The target is a GGDEF domain-containing protein from Oscillatoriales.

Target sequence: MAESGEPLSLILCDIDYFKIYNDTYGYQGGDDCLRKVAEAICQVVKSPSDLVARYGGEEFVIILPRTDATEAMNIAEKVRLNVQQMALPFKSQKFIGLPNSIVTISLGVACTIPSANSSAEILFSEADKALYQSKREGRNCTTLSSVFNFRF

Starting minibinder: MIKLRKVNPISNPKELILIGIQLRLMLSSDEPLTKEERKEAAKVAEEAIKALKKYYKEGDFGFGRKAFQKALKELRKN

All structures and binding effects here are predicted by computation, not measured in a laboratory.

## Trial 1: Positions 2 and 66

What follows from changing the binder's isoleucine 2 to valine and lysine 66 to tyrosine? Predicted affinity is about the same, so the starting design remains the running best. Neither side chain at loop position 2 holds a steady contact, and in helix 3 tyrosine rests on the target's Pro48 as lysine does.

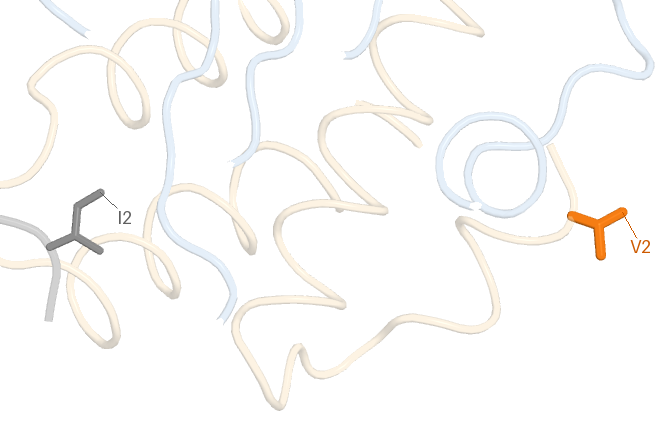
Isoleucine 2 to valine, with no target residue near enough to draw; close-ups show old side chains gray, new ones orange and target residues blue. The close-ups each come from a single predicted structure, whose polar contacts are dashed; only those that persist from model to model count as bonds in the text.

## Trial 2: Positions 18, 28 and 64

How do leucine 18 to isoleucine, serine 28 to methionine and glycine 64 to phenylalanine fare? The calculation disfavors them, and they are dropped. In helix 1, Ile18 keeps leucine's partners, while Met28 touches more surface but loses the backbone hydrogen bond to the target's Glu6. Phe64 meets target Leu51 and Ala53. The binder shifts, perhaps to accommodate the added bulk.

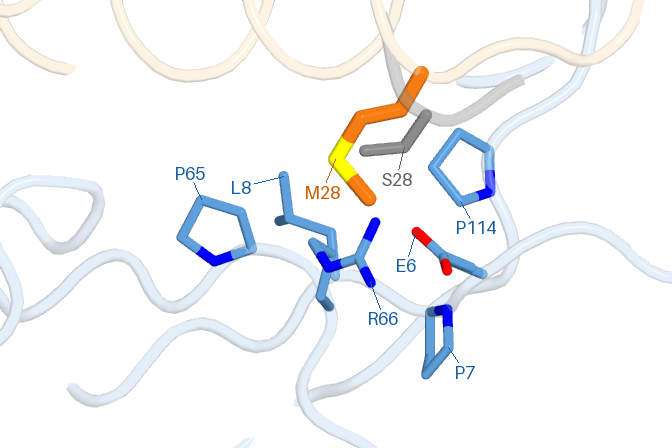
Serine 28 to methionine, near target Glu6, Leu8, Pro65 and Pro114.

## Trial 3: Positions 63 and 70

What about phenylalanine 63 to tyrosine with lysine 70 to glutamine? Predicted affinity increases, giving a new running best. Loop residue 63 moves from the target's Lys46 to Cys42, and Gln70 in helix 3 adds target Pro48 to its Ser49 contact. Either could be responsible.

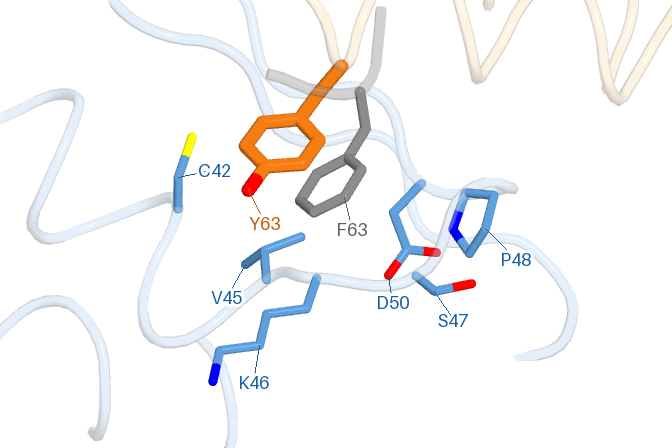
Phenylalanine 63 to tyrosine, near target Cys42 and Lys46.

## Trial 4: Positions 20, 22 and 50

What results from glycine 20 to phenylalanine, glutamine 22 to glutamate and lysine 50 to glutamate? The set is computed to be favorable and is carried forward. Where glycine in helix 1 only grazes the target, Phe20 lies against its Leu51 and Ile63, plausibly burying hydrophobic surface. Glu22 meets target Ala120 but approaches the like-charged Glu121, and Glu50 in helix 2 has no steady partner. The binder's Glu74 also gains a salt bridge to target Arg66.

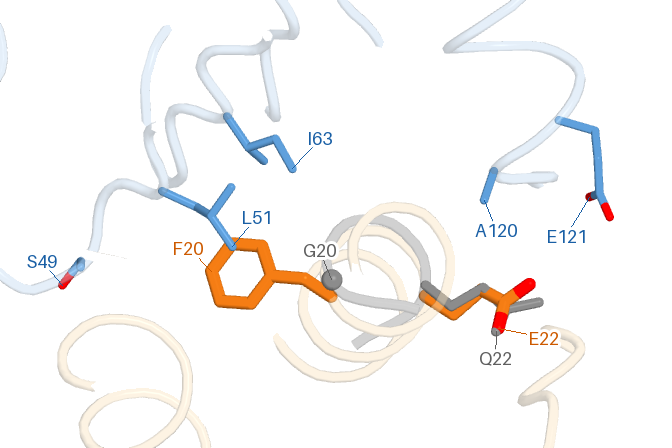
Glycine 20 to phenylalanine and glutamine 22 to glutamate, near target Leu51, Ile63, Ala120 and Glu121.

## Trial 5: Positions 22 and 68

Next come glutamate 22 to lysine and phenylalanine 68 to glycine: what happens? Predicted affinity is lower, and neither is kept. Lys22 turns repulsion into a salt bridge with the target's Glu121, but the binder's Arg5 loses its own bridge to that residue. Gly68 gives up target Leu51 and may loosen helix 3, since glycine is a poor helix former.

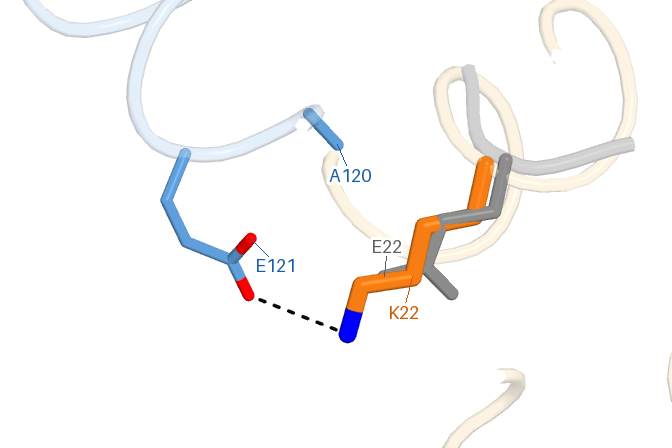
Glutamate 22 to lysine, near target Ala120 and Glu121.

## Trial 6: Positions 20, 24, 70 and 74

What is the effect of phenylalanine 20 to leucine, arginine 24 to tryptophan, glutamine 70 to leucine and glutamate 74 to valine? Predicted affinity decreases sharply, so the running best stands. Trp24 keeps arginine's packing on the target's Leu8 and Pro65. However, Leu20 loses target Ile63, Leu70 loses Ser49, and Val74 cannot form the salt bridge with Arg66. These losses may add up.

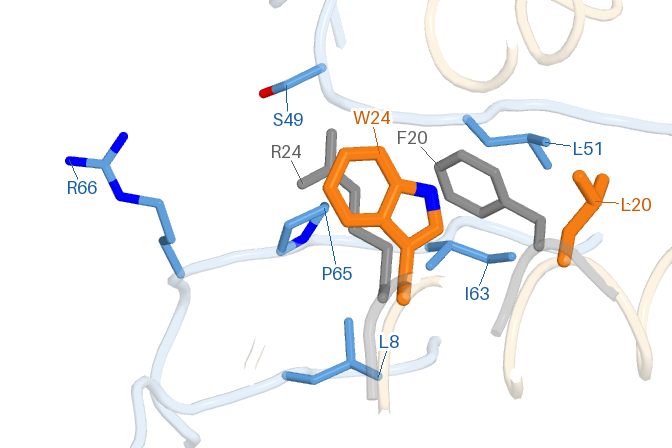
Arginine 24 to tryptophan and phenylalanine 20 to leucine, near target Leu8, Leu51, Ile63 and Pro65.

## Trial 7: Positions 18, 20, 28 and 63

How does the binder respond to leucine 18 to phenylalanine, phenylalanine 20 to valine, serine 28 to tyrosine and tyrosine 63 to isoleucine? The calculation strongly disfavors the set, which is discarded. Phe18 loses the target's Ala120, Tyr28 trades Pro114 for Pro65 and Arg66, and Ile63 leaves Cys42. Val20 keeps phenylalanine's partners, though it probably covers them less fully.

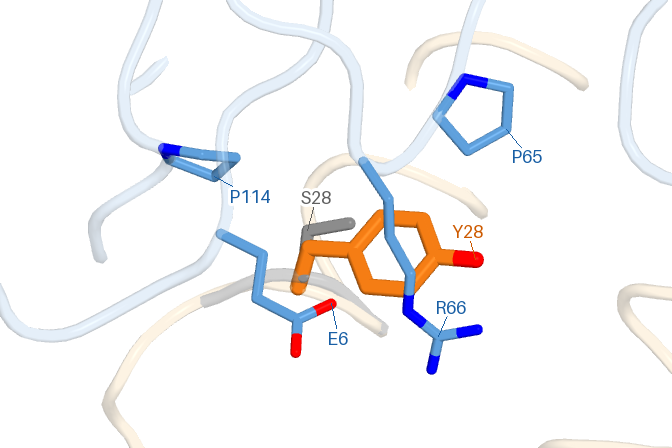
Serine 28 to tyrosine, near target Glu6, Pro65, Arg66 and Pro114.

## Trial 8: Positions 20 and 30

Where do phenylalanine 20 to glutamine and aspartate 30 to serine lead? Predicted affinity hardly moves, and the running best stays. Gln20 still reaches the target's Leu51 and Ile63, suggesting that a ring is not essential there. In the loop, Ser30 keeps target Ser4 and lets go of Glu3.

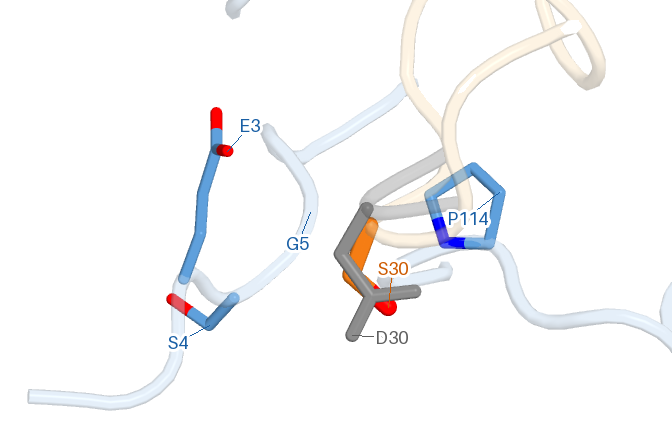
Aspartate 30 to serine, near target Glu3 and Ser4.

## Trial 9: Positions 30, 60, 62 and 63

What comes of four loop changes, aspartate 30 to alanine, aspartate 60 to leucine, glycine 62 to proline and tyrosine 63 to asparagine? Predicted affinity is higher, and all are adopted. Ala30 retains only the target's Ser4. Leu60, unlike aspartate, lies against target Arg54 and bonds to its backbone. Pro62 settles on Cys42 and Val52, while Asn63 trades Cys42 for hydrogen bonds to the backbone of Asp50 and Val52. A stiffer loop pairing with the target's strand is a plausible explanation.

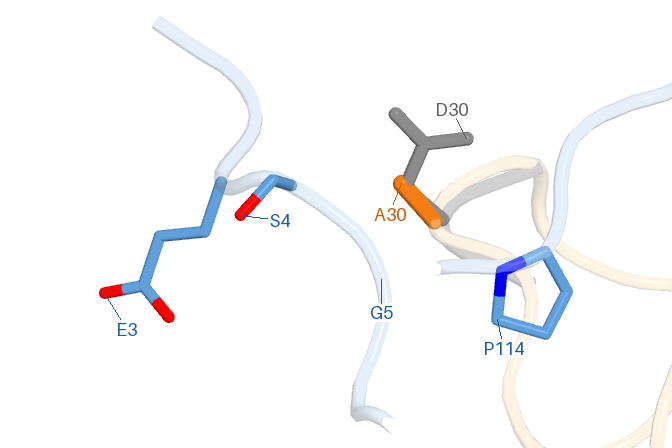
Aspartate 30 to alanine, near target Glu3 and Ser4.

## Trial 10: Positions 1, 5, 14 and 28

Consider methionine 1 to glutamine, arginine 5 to lysine, lysine 14 to arginine and serine 28 to asparagine: what follows? The set is computed to be roughly neutral and is not kept. The salt bridge to the target's Glu121 passes from loop position 5 to Arg14 in helix 1, which leaves target Phe124. Gln1 loses the backbone bond to Ala116, while Asn28 adds one to the backbone of Pro7. Gains and losses may cancel.

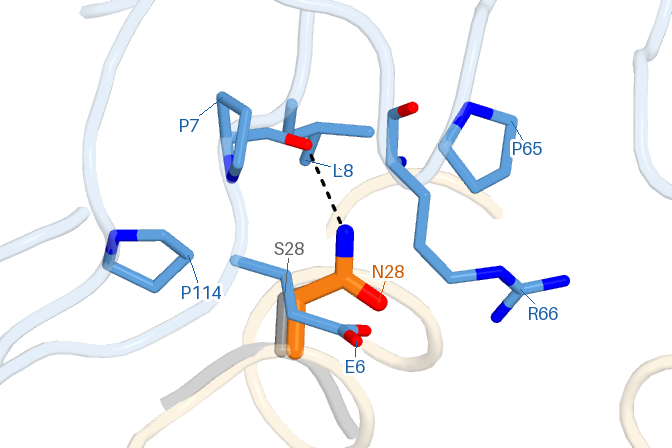
Serine 28 to asparagine, near target Glu6, Pro7 and Pro114.

## Trial 11: Positions 14, 24, 62 and 67

How do lysine 14 to valine, arginine 24 to valine, proline 62 to tryptophan and alanine 67 to tryptophan compare? Predicted affinity decreases, leaving the running best in place. Trp62 spreads across the target from Ala38 to Phe60, and Val24 keeps arginine's packing partners. But Val14 swaps target Phe124 for Tyr55, and Trp67 in helix 3 swaps Leu51 for Ser49, possibly because it is too large for alanine's place.

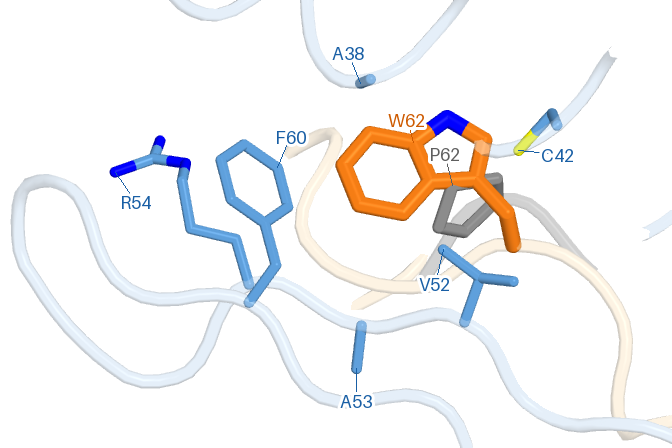
Proline 62 to tryptophan, near target Ala38, Cys42, Val52, Arg54 and Phe60.

## Trial 12: Positions 1 and 70

What do methionine 1 to glycine and glutamine 70 to serine bring? The pair is favored by the calculation and becomes part of the running best. Gly1 loses the backbone bond to the target's Ala116, and Ser70 keeps Ser49 but not Pro48. The contacts do not explain the gain.

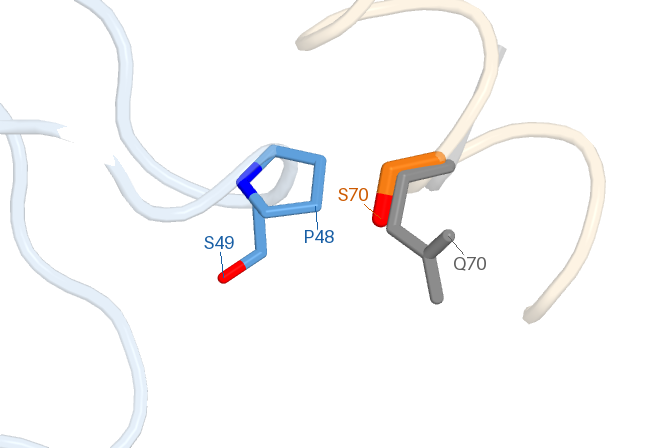
Glutamine 70 to serine, near target Pro48 and Ser49.

## Trial 13: Positions 18 and 28

What about leucine 18 to phenylalanine with serine 28 to leucine? Predicted affinity is essentially unchanged, so neither is adopted. Phe18 adds the target's Phe124, and Leu28 adds Leu8, Pro65 and Arg66 while preserving the Glu6 backbone bond. The binder's Leu25 loses target Ala120, perhaps offsetting this.

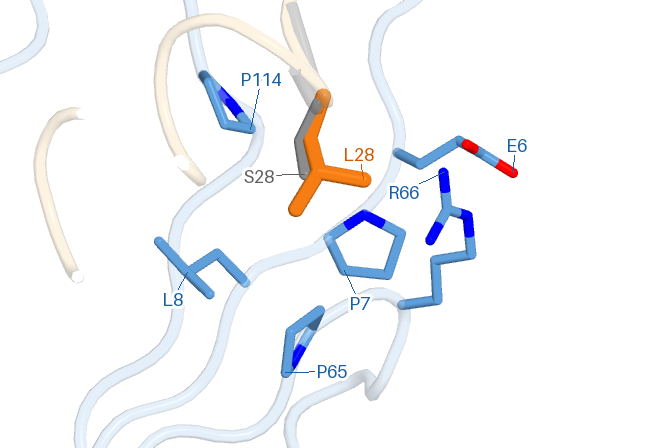
Serine 28 to leucine, near target Glu6, Leu8, Pro65 and Arg66.

## Trial 14: Positions 13, 21, 61 and 67

What happens with proline 13 to serine, isoleucine 21 to valine, phenylalanine 61 to isoleucine and alanine 67 to glutamate? Predicted affinity is much lower, and the set is rejected. In helix 1, Ser13 loses a glancing contact, and the shorter Val21 gains the target's Phe124 but no longer reaches Leu10. Ile61 keeps target Ala53. Glu67 puts a negative charge against target Asp50 and hydrophobic Leu51, probably a poor match.

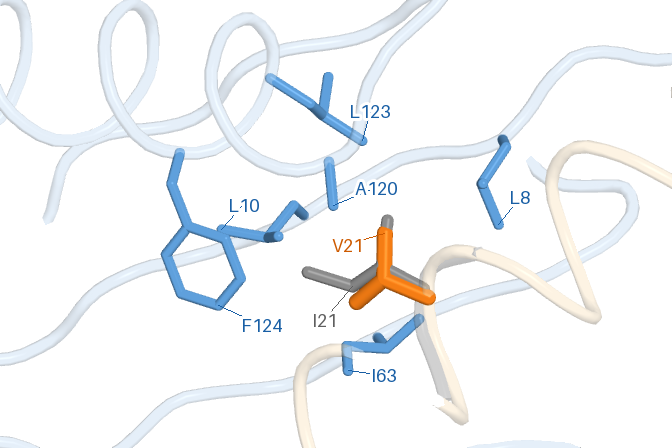
Isoleucine 21 to valine, near target Leu10, Ile63, Ala120 and Phe124.

## Trial 15: Positions 25, 29, 61 and 70

How do leucine 25 to methionine, serine 29 to threonine, phenylalanine 61 to methionine and serine 70 to asparagine fare? They are computed to be unfavorable and are dropped. Met25 in helix 1 exchanges the target's Leu8 for Leu123, Thr29 adds Ser115, Met61 keeps Ala53, and Asn70 adds Pro48. The flexible methionines may fit less snugly, though no change is isolated.

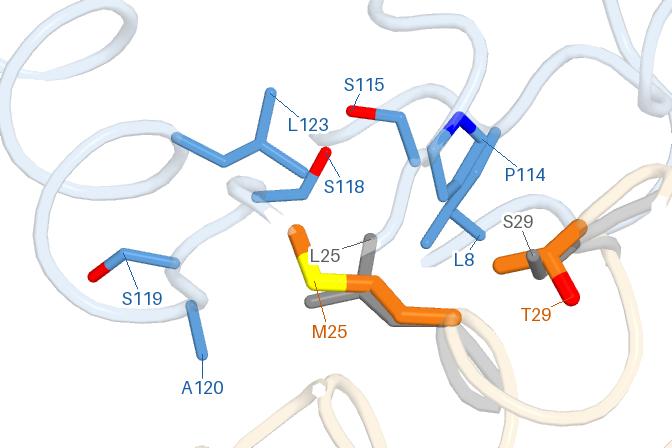
Leucine 25 to methionine and serine 29 to threonine, near target Leu8, Pro114, Ser115 and Leu123.

## Trial 16: Positions 28 and 78

What results from serine 28 to leucine with asparagine 78 to glutamine? The calculation finds little difference, and the running best stays. Leu28 again extends to the target's Leu8, Pro65 and Arg66, while terminal residue 78 has no steady contact either way. Extra packing at 28 seems to add little.

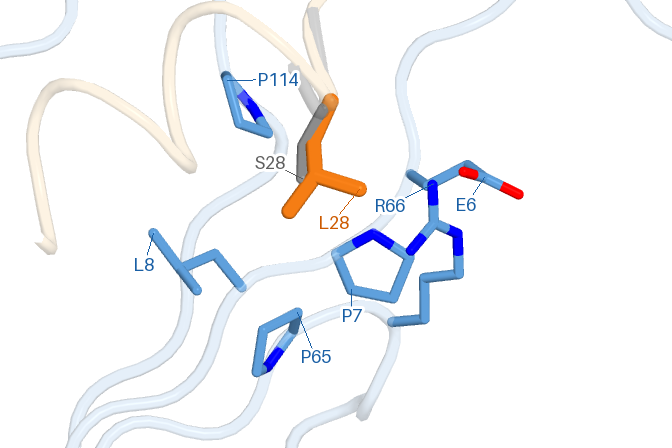
Serine 28 to leucine, near target Leu8, Pro65, Arg66 and Pro114.

## What the predictions favor

The overall best carries the changes from trials 3, 4, 9 and 12, and its predicted affinity is far higher than the starting design's.

Final sequence: GIKLRKVNPISNPKELILIFIELRLMLSSAEPLTKEERKEAAKVAEEAIEALKKYYKEGLFPNGRKAFQSALKELRKN

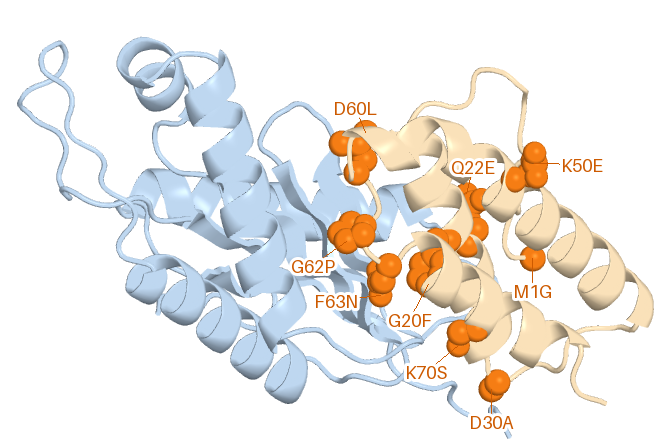
The final complex, with the target pale blue, the binder pale orange and side chains that differ from the start as orange spheres.

The predictions favor a hydrophobic face on helix 1: binder Ile17 on target Tyr55 and Val61, Ile21 on Leu10 and Ile63, and Leu25 between Leu8 and Ala120. Position 20 appears to need enough reach to cover target Leu51 and Ile63, as phenylalanine or glutamine provides. Position 28 tolerates serine, asparagine or leucine, all retaining the target's Glu6 backbone bond and Pro114 contact.

Along the target's strand, the favored loop is Leu60, Phe61, Pro62 and Asn63, combining nonpolar packing with hydrogen bonds to the backbone. Small residues at binder positions 67 and 70 follow, with salt bridges from binder Arg5 to target Glu121 and from binder Glu74 to target Arg66.

Changes to avoid, each seen only within a disfavored set, include leucine or valine at 20, valine at 21, methionine at 25, bulk or charge at 67, glycine at 68 and valine at 74. Touching more of the target does not by itself raise predicted affinity.